# Designing an antibody against ribosomal protein bS20, swap by swap

A single phenylalanine stands out in this helical target, which is otherwise rich in lysine and alanine. The protein is small ribosomal subunit protein bS20 from Lysinibacillus sphaericus, and the binder is an antibody Fv.

Target: MPNIKSAIKRVKVNEKANIANSQAKSAMRTTVKKAENAVAENAENKQELLQAAFKSLDKAASKGLIHKNAAARKKSRLAKKA

Starting Fv: VH: QVQLVQSGAEVKKPGASVKVSCKASGYTFSDFTFNWMRQAPGQGLEWMGWILVLVRMTKYADKFQGRVTFTLDTSISTAYMELSRLRSDDTAVYYCARLPSFKDDRSYWGQGTLVTVSS VL: DVVMTQSPLSLPVTLGQPASISCRSSQSLLDDDGDIDLHWYLQKPGQSPQLLIYKASNRASGVPDRFSGSGSGTDFTLKISRVEAEDVGVYYCMQDYGVPITFGQGTKLEIK

Folding the sequences together gives this model.
Amino acid sequence: MPNIKSAIKRVKVNEKANIANSQAKSAMRTTVKKAENAVAENAENKQELLQAAFKSLDKAASKGLIHKNAAARKKSRLAKKA
Amino acid sequence: QVQLVQSGAEVKKPGASVKVSCKASGYTFSDFTFNWMRQAPGQGLEWMGWILVLVRMTKYADKFQGRVTFTLDTSISTAYMELSRLRSDDTAVYYCARLPSFKDDRSYWGQGTLVTVSS
Amino acid sequence: DVVMTQSPLSLPVTLGQPASISCRSSQSLLDDDGDIDLHWYLQKPGQSPQLLIYKASNRASGVPDRFSGSGSGTDFTLKISRVEAEDVGVYYCMQDYGVPITFGQGTKLEIK
């Protein structure tokens, strides 16, 4: 039974990472949604929100939270809306 | 009316660079994305990338990454494409275009710029 | 990359006859907004490409109604009900679903 404490620690570390990844994805989606709304409404801050969305998508891709091709597609869709 | 007018034909030697301009008129320059395509003689169309004017963000096709740069001069409503380290297989007509978007379902293309790379 | 495959690559047609051009994509082009990210262009001799059909089936402004587009998923068709002399050129399908944007090889339509 020498591995029980190691197994419990690995499960807790994995759960923490999964929660953080889910929170990071949710934050990325919120930033993208804000940019979409700002573009649709022609808001004064649309440039700032677009820049934040593109940065958030690139960051998510670099962390492996989304595939780089998915990030590129989402950026392309935002550019078509801008 | 929307117009994209490109710079004239160029003849280059291998290893040189070329910079093609695309002047836009008839719309608010910052409202749209510029796409760059090329077409080798007798061949089909190949996408090179885009630049989103509002935030100056670029995407380059992987094939051109490291050799192509898109820039803007917003004071004269002009987009630029620079391709470096030219090879003979870079001989093509280069196009700028405004492709259909959320804001506009229409498409506008420049007249094309022939770049010939020969030794 | 999304591969776009056109057929035929050469299409000789008699004036007044119908023409049909096929385009197939290596994956679905149906986007999250419910649009089909497939477009058709005509490049007339010595000219820049011009948009004929956007989002698979919508005629661009000023395009005659003898041009129609159809299809979904991965299989798309451009039809010309009665070919006219001004229809000569190379037809391209294009997808902007993914990055990079990709074109079919082109279909050269000629009057025989």
């Amino acid at each position: 039974m020498p591995n029980i404490k190691s197994a419990i620690k690995r499960v807790k570390v994995n759960e923490k990472a999964n929660i953080a990844n889910s929170q990071a994805k949710s934050a990325m989606r919120t930033t993208v949604k804000k940019a979409e709304n700002a573009v649709a409404e022609n808001a004064e801050n649309k440039q700032e929100l677009l820049q934040a969305a593109f940065k958030s998508l690139d960051k998510a891709a670099s962390k492996g939270l989304i595939h780089k091709n998915a990030a590129a597609r989402k950026k392309s869709r935002l550019a078509k809306k801008a | 009316q929307v117009q994209l007018v490109q710079s004239g034909a160029e003849v280059k030697k291998p290893g040189a660079s070329v910079k093609v301009s695309c002047k836009a008129s008839g719309y608010t320059f910052s409202d749209f994305t510029f796409n760059w395509m090329r077409q080798a003689p007798g061949q089909g169309l190949e996408w090179m990338g885009w630049i989103l004017v509002l935030v100056r963000m670029t995407k380059y096709a992987d094939k051109f990454q490291g050799r192509v740069t898109f820039t803007l001069d917003t004071s004269i409503s002009t987009a630029y494409m620079e391709l470096s380290r030219l090879r003979s297989d870079d001989t093509a007509v280069y196009y700028c275009a405004r492709l259909p978007s959320f804001k506009d379902d229409r498409s506008y293309w420049g007249q094309g710029t022939l770049v010939t790379v020969s030794s | 990359d999304v591969v776009m495959t056109q057929s035929p690559l050469s299409l000789p047609v008699t004036l007044g006859q119908p023409a049909s051009i096929s385009c197939r994509s290596s994956q679905s082009l149906l986007d999250d907004d419910g649009d089909i990210d497939l477009h058709w262009y005509l490049q007339k001799p010595g000219q820049s490409p011009q948009l004929l059909i956007y989002k698979a089936s919508n005629r661009a402004s000023g395009v005659p109604d003898r041009f129609s587009g159809s299809g979904s998923g991965t299989d798309f068709t451009l039809k010309i009900s009665r070919v006219e002399a001004e229809d000569v050129g190379v037809y391209y399908c294009m997808q902007d679903y993914g990055v990079p944007i990709t074109f079919g090889q082109g279909t050269k339509l000629e009057i025989k």

Every structure and binding effect here is computed, and none is measured. Binder residues are marked heavy or light, and all others belong to the target. Numbering runs sequentially along each chain, without an antibody scheme. Each design is built from and compared with the parent, meaning the best design so far.

## Design 1: heavy L52V, V55L and F102E

Per the model, binding after these swaps stays as poor as the parent's. They resize two hydrophobic residues in CDR-H2 and add an acid to CDR-H3. Neither Fv settles into a reliable pose, so there are no contacts to interpret, and the start remains the parent.

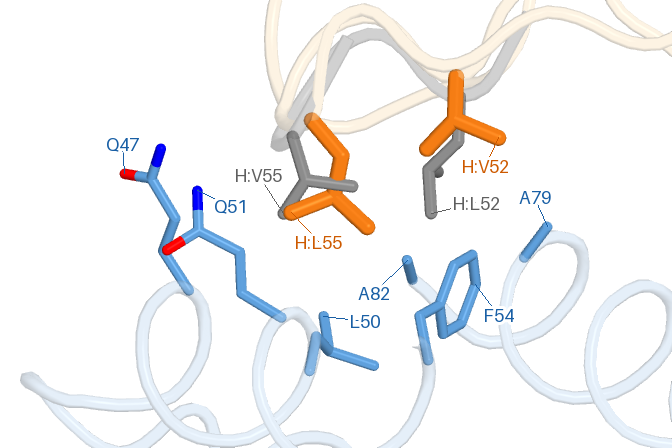
Heavy V55L and L52V are shown with L50, F54 and A79, with old side chains gray, new ones orange and target residues blue. The close-ups each come from a single predicted structure, whose polar contacts are dashed; the discussion ignores those that don't recur across predictions.

## Design 2: heavy L52V and light Y97W

When you put in this pair, predicted affinity rises sharply. A credible pose appears, with heavy V52 in CDR-H2 against F54 and A79, and light W97 in CDR-L3 against R73.

Valine suits a small nonpolar patch, and an indole offers a broad face to an arginine. Heavy L52V did not rescue design 1, but its companions differed there, so neither swap gets sole credit. Both carry forward.

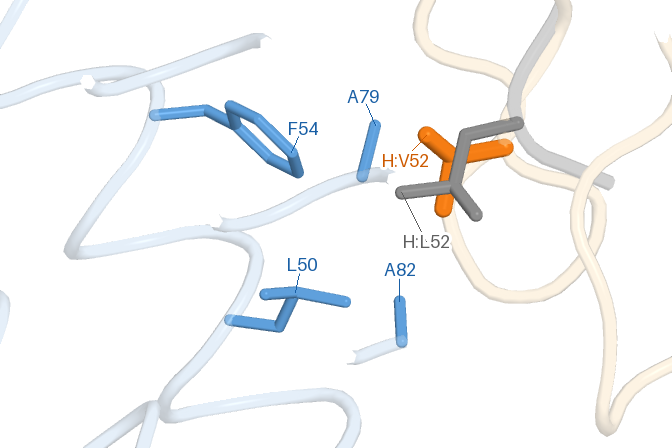
Heavy L52V is shown with target L50, F54, A79 and A82.

## Design 3: heavy W50T and K103L

The modelled interface is likely far worse than the parent's, and the pose becomes uncertain. In the parent, heavy W50 rests on A79, while heavy K103 sits near the similarly positive K46. Removing that repulsion ought to help, which makes the lost indole the likelier culprit, though the swaps are not separated. Both are dropped.

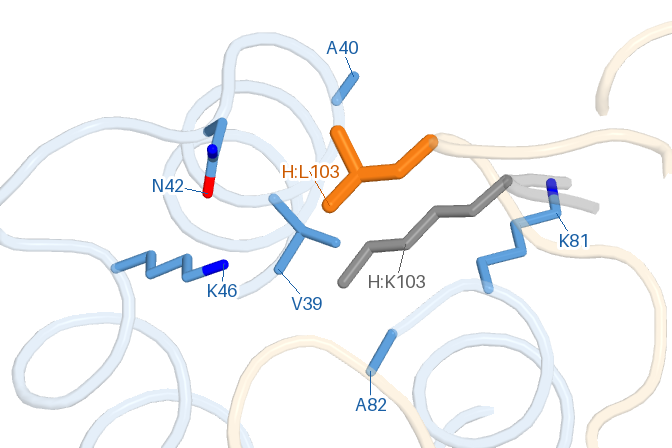
Heavy K103L is shown with target V39, A40, N42 and K46.

## Design 4: heavy S101N, F102Y and K103R

Computed binding moves upward after this CDR-H3 rewrite. Where heavy S101 only grazes K80, asparagine lies against K81 and A82 and hydrogen-bonds to the A82 backbone. Heavy Y102 keeps the old ring's contact with K81 and adds A40.

Heavy R103 is still near K46, but now reaches A40 and N42 and hydrogen-bonds to the V39 backbone. The loop plausibly benefits from gripping both that stretch and the target's C-terminus. All three swaps carry forward.

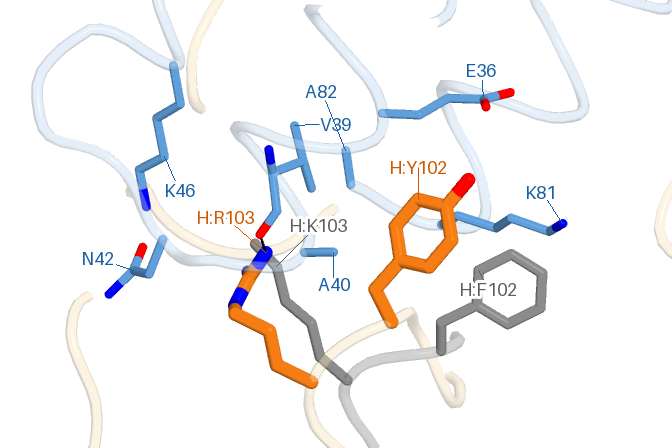
Heavy K103R and F102Y are shown with target V39, A40, N42 and K81.

## Design 5: heavy S30N, V53A and M57E

With these in the binder, predicted affinity rises. Heavy E57 keeps the methionine's contact with F54 and adds a salt bridge to K75, at the price of approaching the negative D58. Heavy W50 shifts from K80 to K75, and heavy T33 gains contact with A79.

Heavy positions 30 and 53 make no lasting contact before or after. The salt bridge is the most visible explanation, but effects on loop shape remain possible. This becomes the parent.

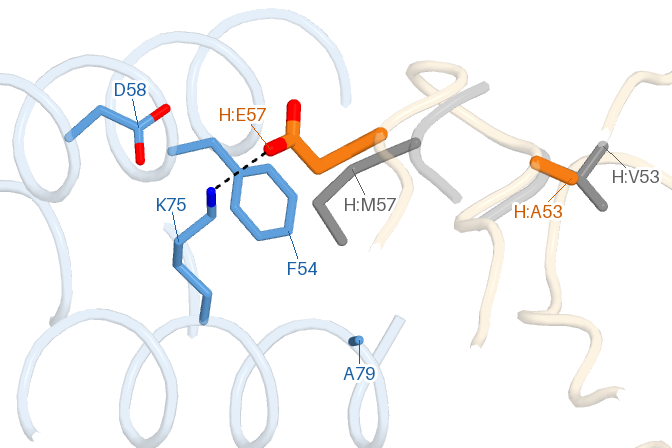
Heavy M57E and V53A are shown with target F54, D58, K75 and A79.

## Design 6: heavy E57I and N101Q, light W97Y

The predicted interface is about as good as that of the parent, which stays. Heavy I57 retains F54 while shedding both the K75 salt bridge and the D58 repulsion. Heavy Q101 trades K81 for K80, bonding to its backbone. Light Y97 still leans on R73 but lacks the earlier backbone hydrogen bond. Gains and losses may simply cancel.

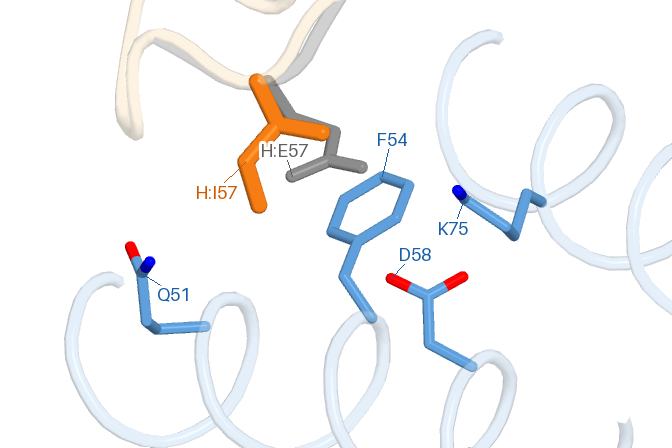
Heavy E57I is shown with target F54, D58 and K75.

## Design 7: heavy V55I and D105I

Per the model, binding edges slightly upward. Heavy I55 covers L50, Q51 and F54 as valine does, though it lets go of Q47. Heavy position 105 has no steady contact in either form.

Elsewhere, heavy W50 reaches F54, heavy Y102 bonds to the A40 backbone, and heavy E57 moves clear of D58. The small gain may reflect this resettling. Both swaps carry forward.

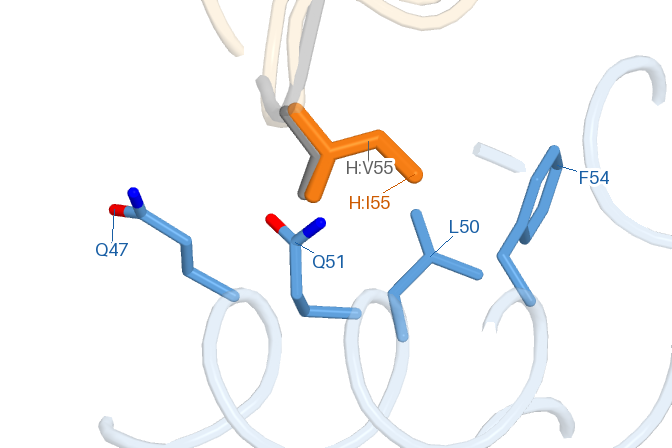
Heavy V55I is shown with target Q47, L50, Q51 and F54.

## Design 8: heavy T33W and Y102M, light V99H

When you make these swaps, expected affinity falls. Heavy T33 and Y102 hydrogen-bond to the backbones of A79 and A40, respectively, and their replacements touch those residues without bonding. Light H99 meets A72, whereas valine meets S76.

Heavy R103 also loses its bond to the K81 backbone. New contacts elsewhere apparently fail to repay the lost backbone bonds, and the parent stays.

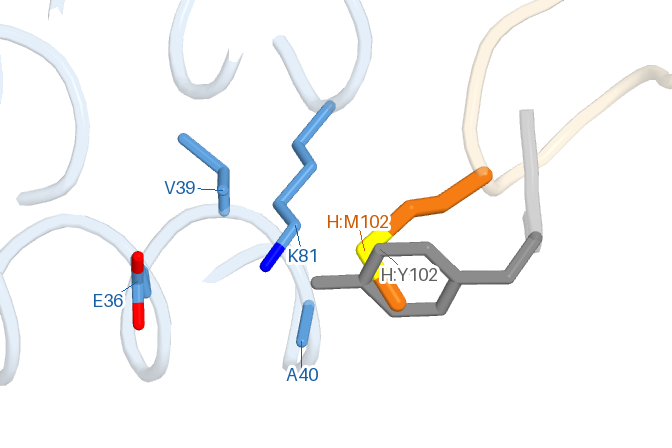
Heavy Y102M is shown with target V39, A40 and K81.

## Design 9: heavy D31S, I55V and S107A

The computed interface is likely worse than the parent's. Heavy S31 gives up the aspartate's salt bridge to K46. Heavy V55 touches the same residues as isoleucine, and heavy position 107 stays out of steady contact.

Heavy W50 also slips off F54 and A79, so the cost could lie in packing as well as charge. None of the swaps is kept.

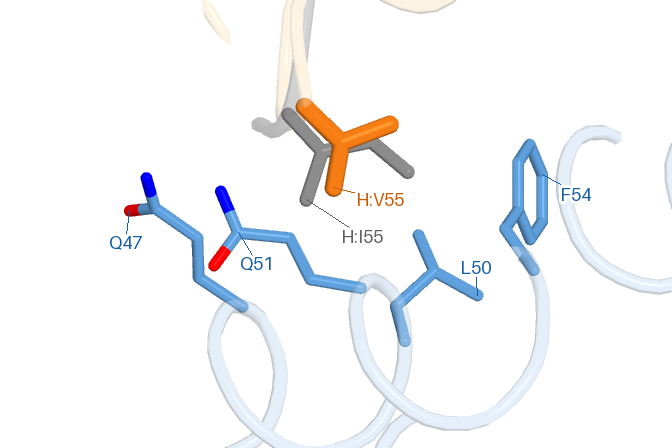
Heavy I55V is shown with target L50, Q51 and F54.

## Design 10: heavy F32Y and N101D

Modelled binding moves downward, so the parent stays. Either ring at heavy position 32 only brushes A82. An acid at heavy position 101 looks attractive beside K80 and K81, yet it merely grazes K80 and forms no salt bridge.

Meanwhile, light D37 loses its bridge to K80 and heavy Y102 leaves A40. These indirect losses may explain the decline.

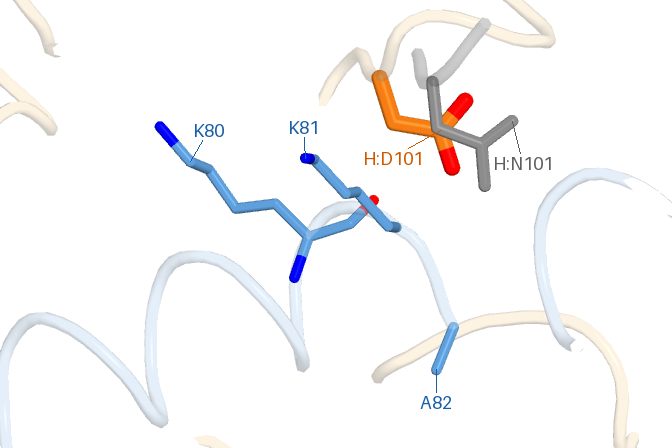
Heavy N101D is shown with target K80, K81 and A82.

## Design 11: heavy I55S and N101E

Put these in, and predicted affinity drops steeply, with no dependable pose left. Serine offers little to replace the isoleucine surface against L50, Q51 and F54. Glutamate adds charge where heavy N101 only skims the C-terminus. Either could contribute, and both are discarded.

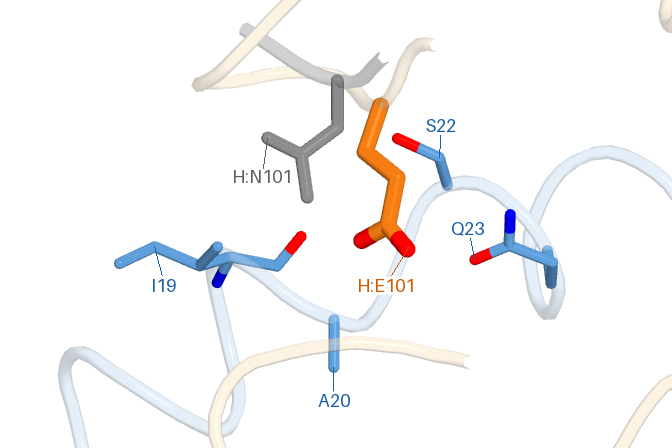
Heavy N101E is shown with target I19, A20, S22 and Q23, with the old binder laid onto the new pose.

## Design 12: heavy F32L, L54K and E57F

The predicted interface is much worse than the parent's, and its pose is unreliable. In the parent, heavy L54 lies against K46 and Q47, so a lysine there could be repelled by K46. Heavy F57 might also crowd F54, while heavy F32 has only a faint A82 contact to lose. The parent stands.

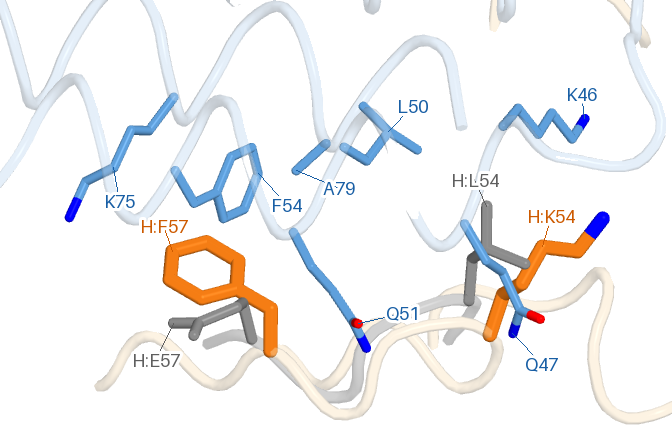
Heavy L54K and E57F are shown with target K46, Q47, F54 and K75.

## Design 13: heavy T28N and D31N, light W97Y

Per the model, binding slips slightly. Heavy N31 turns the K46 salt bridge into a hydrogen bond, a plausible small cost, and heavy Y102 loses its bond to A40. Light Y97 stays against R73 and adds a hydrogen bond to it. Heavy position 28 has no lasting contact either way. Nothing carries forward.

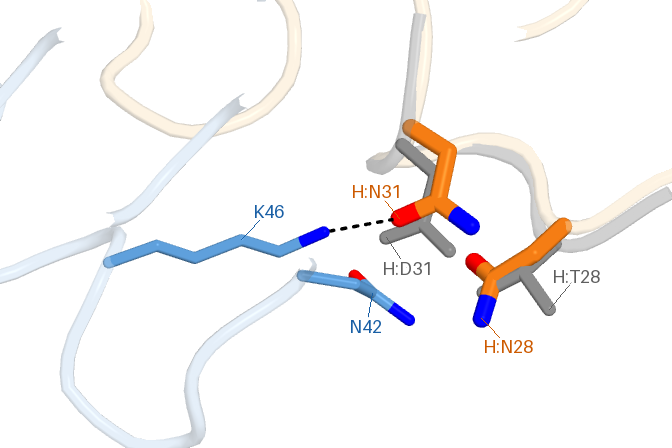
Heavy D31N and T28N are shown with target N42 and K46.

## Design 14: heavy E57M, Y102M and R103K

When you introduce these, expected affinity falls a long way. Heavy M57 preserves contact with F54, but heavy M102 hardly reaches A40 and K81 and lacks the tyrosine's hydrogen bond.

Heavy K103 loses the arginine's bonds to the V39 and K81 backbones while remaining near K46. CDR-H3 seems to keep its charge penalty and lose its anchors. The parent is retained.

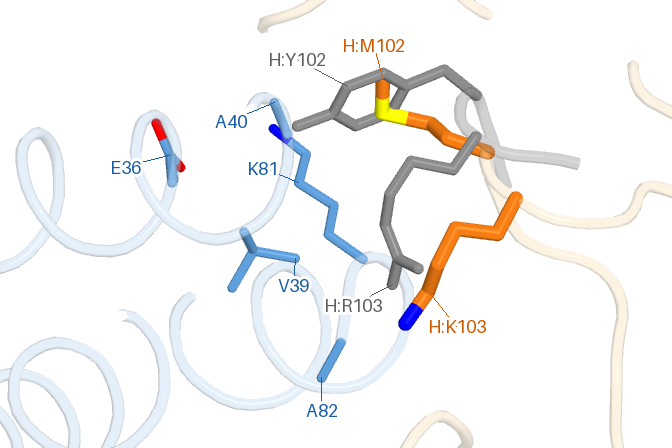
Heavy Y102M and R103K are shown with target V39, A40 and K81.

## Design 15: heavy L54W and I55W

The modelled interface is likely far poorer than the parent's, with no trustworthy pose. Heavy L54 and I55 fit along the helix from K46 to F54, and two adjacent indoles are probably too bulky there. Both swaps are dropped.

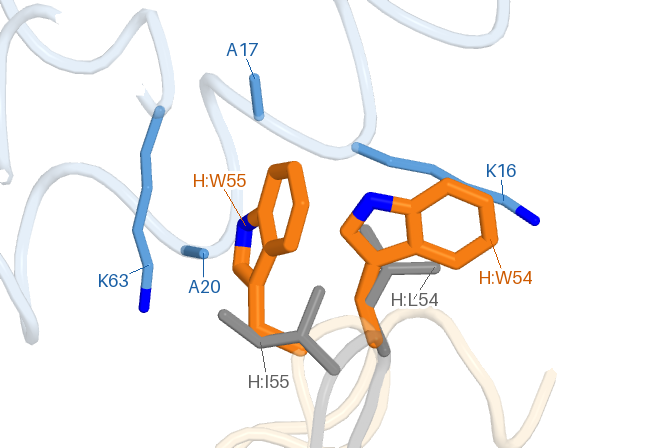
Heavy I55W and L54W are shown with target K16, A17, A20 and K63, with the old binder laid onto the new pose.

## Design 16: heavy D31S and I55V, light W97Y

Computed binding moves neither clearly up nor down, and the parent stays. Heavy S31 loses the K46 salt bridge, heavy V55 keeps the isoleucine's partners and adds Q47, and light Y97 remains on R73.

Design 9 shares both heavy swaps and fares worse, so their cost appears to depend on the accompanying swap. The contacts do not clearly explain why.

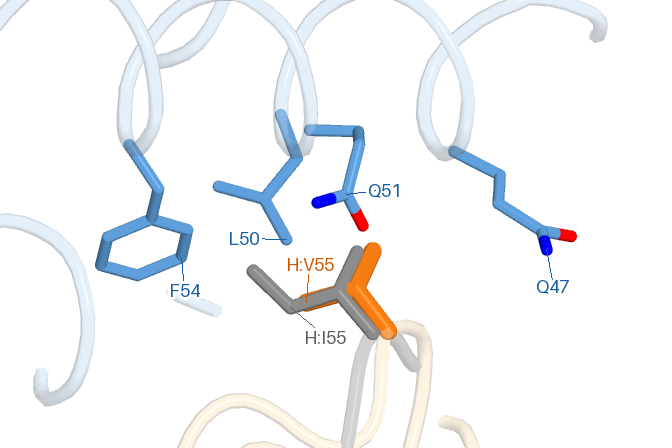
Heavy I55V is shown with target Q47, L50, Q51 and F54.

## The final Fv

Design 7 is the overall best, with a confident modelled interface and predicted binding far above the start. It carries heavy S30N, L52V, V53A, V55I, M57E, S101N, F102Y, K103R and D105I, plus light Y97W.

Final Fv: VH: QVQLVQSGAEVKKPGASVKVSCKASGYTFNDFTFNWMRQAPGQGLEWMGWIVALIRETKYADKFQGRVTFTLDTSISTAYMELSRLRSDDTAVYYCARLPNYRDIRSYWGQGTLVTVSS VL: DVVMTQSPLSLPVTLGQPASISCRSSQSLLDDDGDIDLHWYLQKPGQSPQLLIYKASNRASGVPDRFSGSGSGTDFTLKISRVEAEDVGVYYCMQDWGVPITFGQGTKLEIK

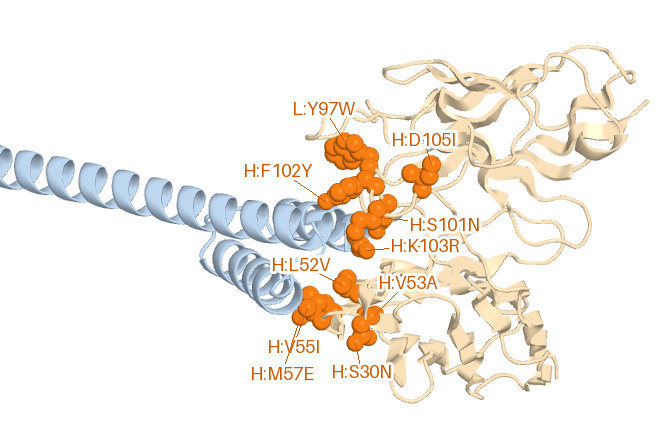
The final complex is shown with the target pale blue, the binder pale orange and side chains that differ from the start as orange spheres.

## What this target wants

The predictions favor a hydrophobic CDR-H2 around F54, L50 and A79. That means tryptophan at heavy 50 and modest aliphatic residues nearby: valine at heavy 52, leucine at heavy 54, and isoleucine or, in some contexts, valine at heavy 55. In CDR-H3, they favor heavy Y102 and R103, which can hydrogen-bond to the backbone at V39, A40 and K81. Heavy T33 does the same at A79.

Acids meet the surrounding positive charges. Light D33 pairs with R77 and K81, and light D37 and D96 pair with K80, although none of these is varied here. Heavy D31 pairs with K46 but is sometimes dispensable. Light 97 presents a ring to R73, with tyrosine looking close to tryptophan in the later designs.

The combinations that the predictions disfavor include those that shrink heavy W50, put lysine at heavy 54 or serine at heavy 55, fill both with tryptophan, add an acid at heavy 101, or strip the hydrogen-bonding groups from heavy 102 and 103. These warnings all come from grouped swaps, so each is an inference about where the cost lies.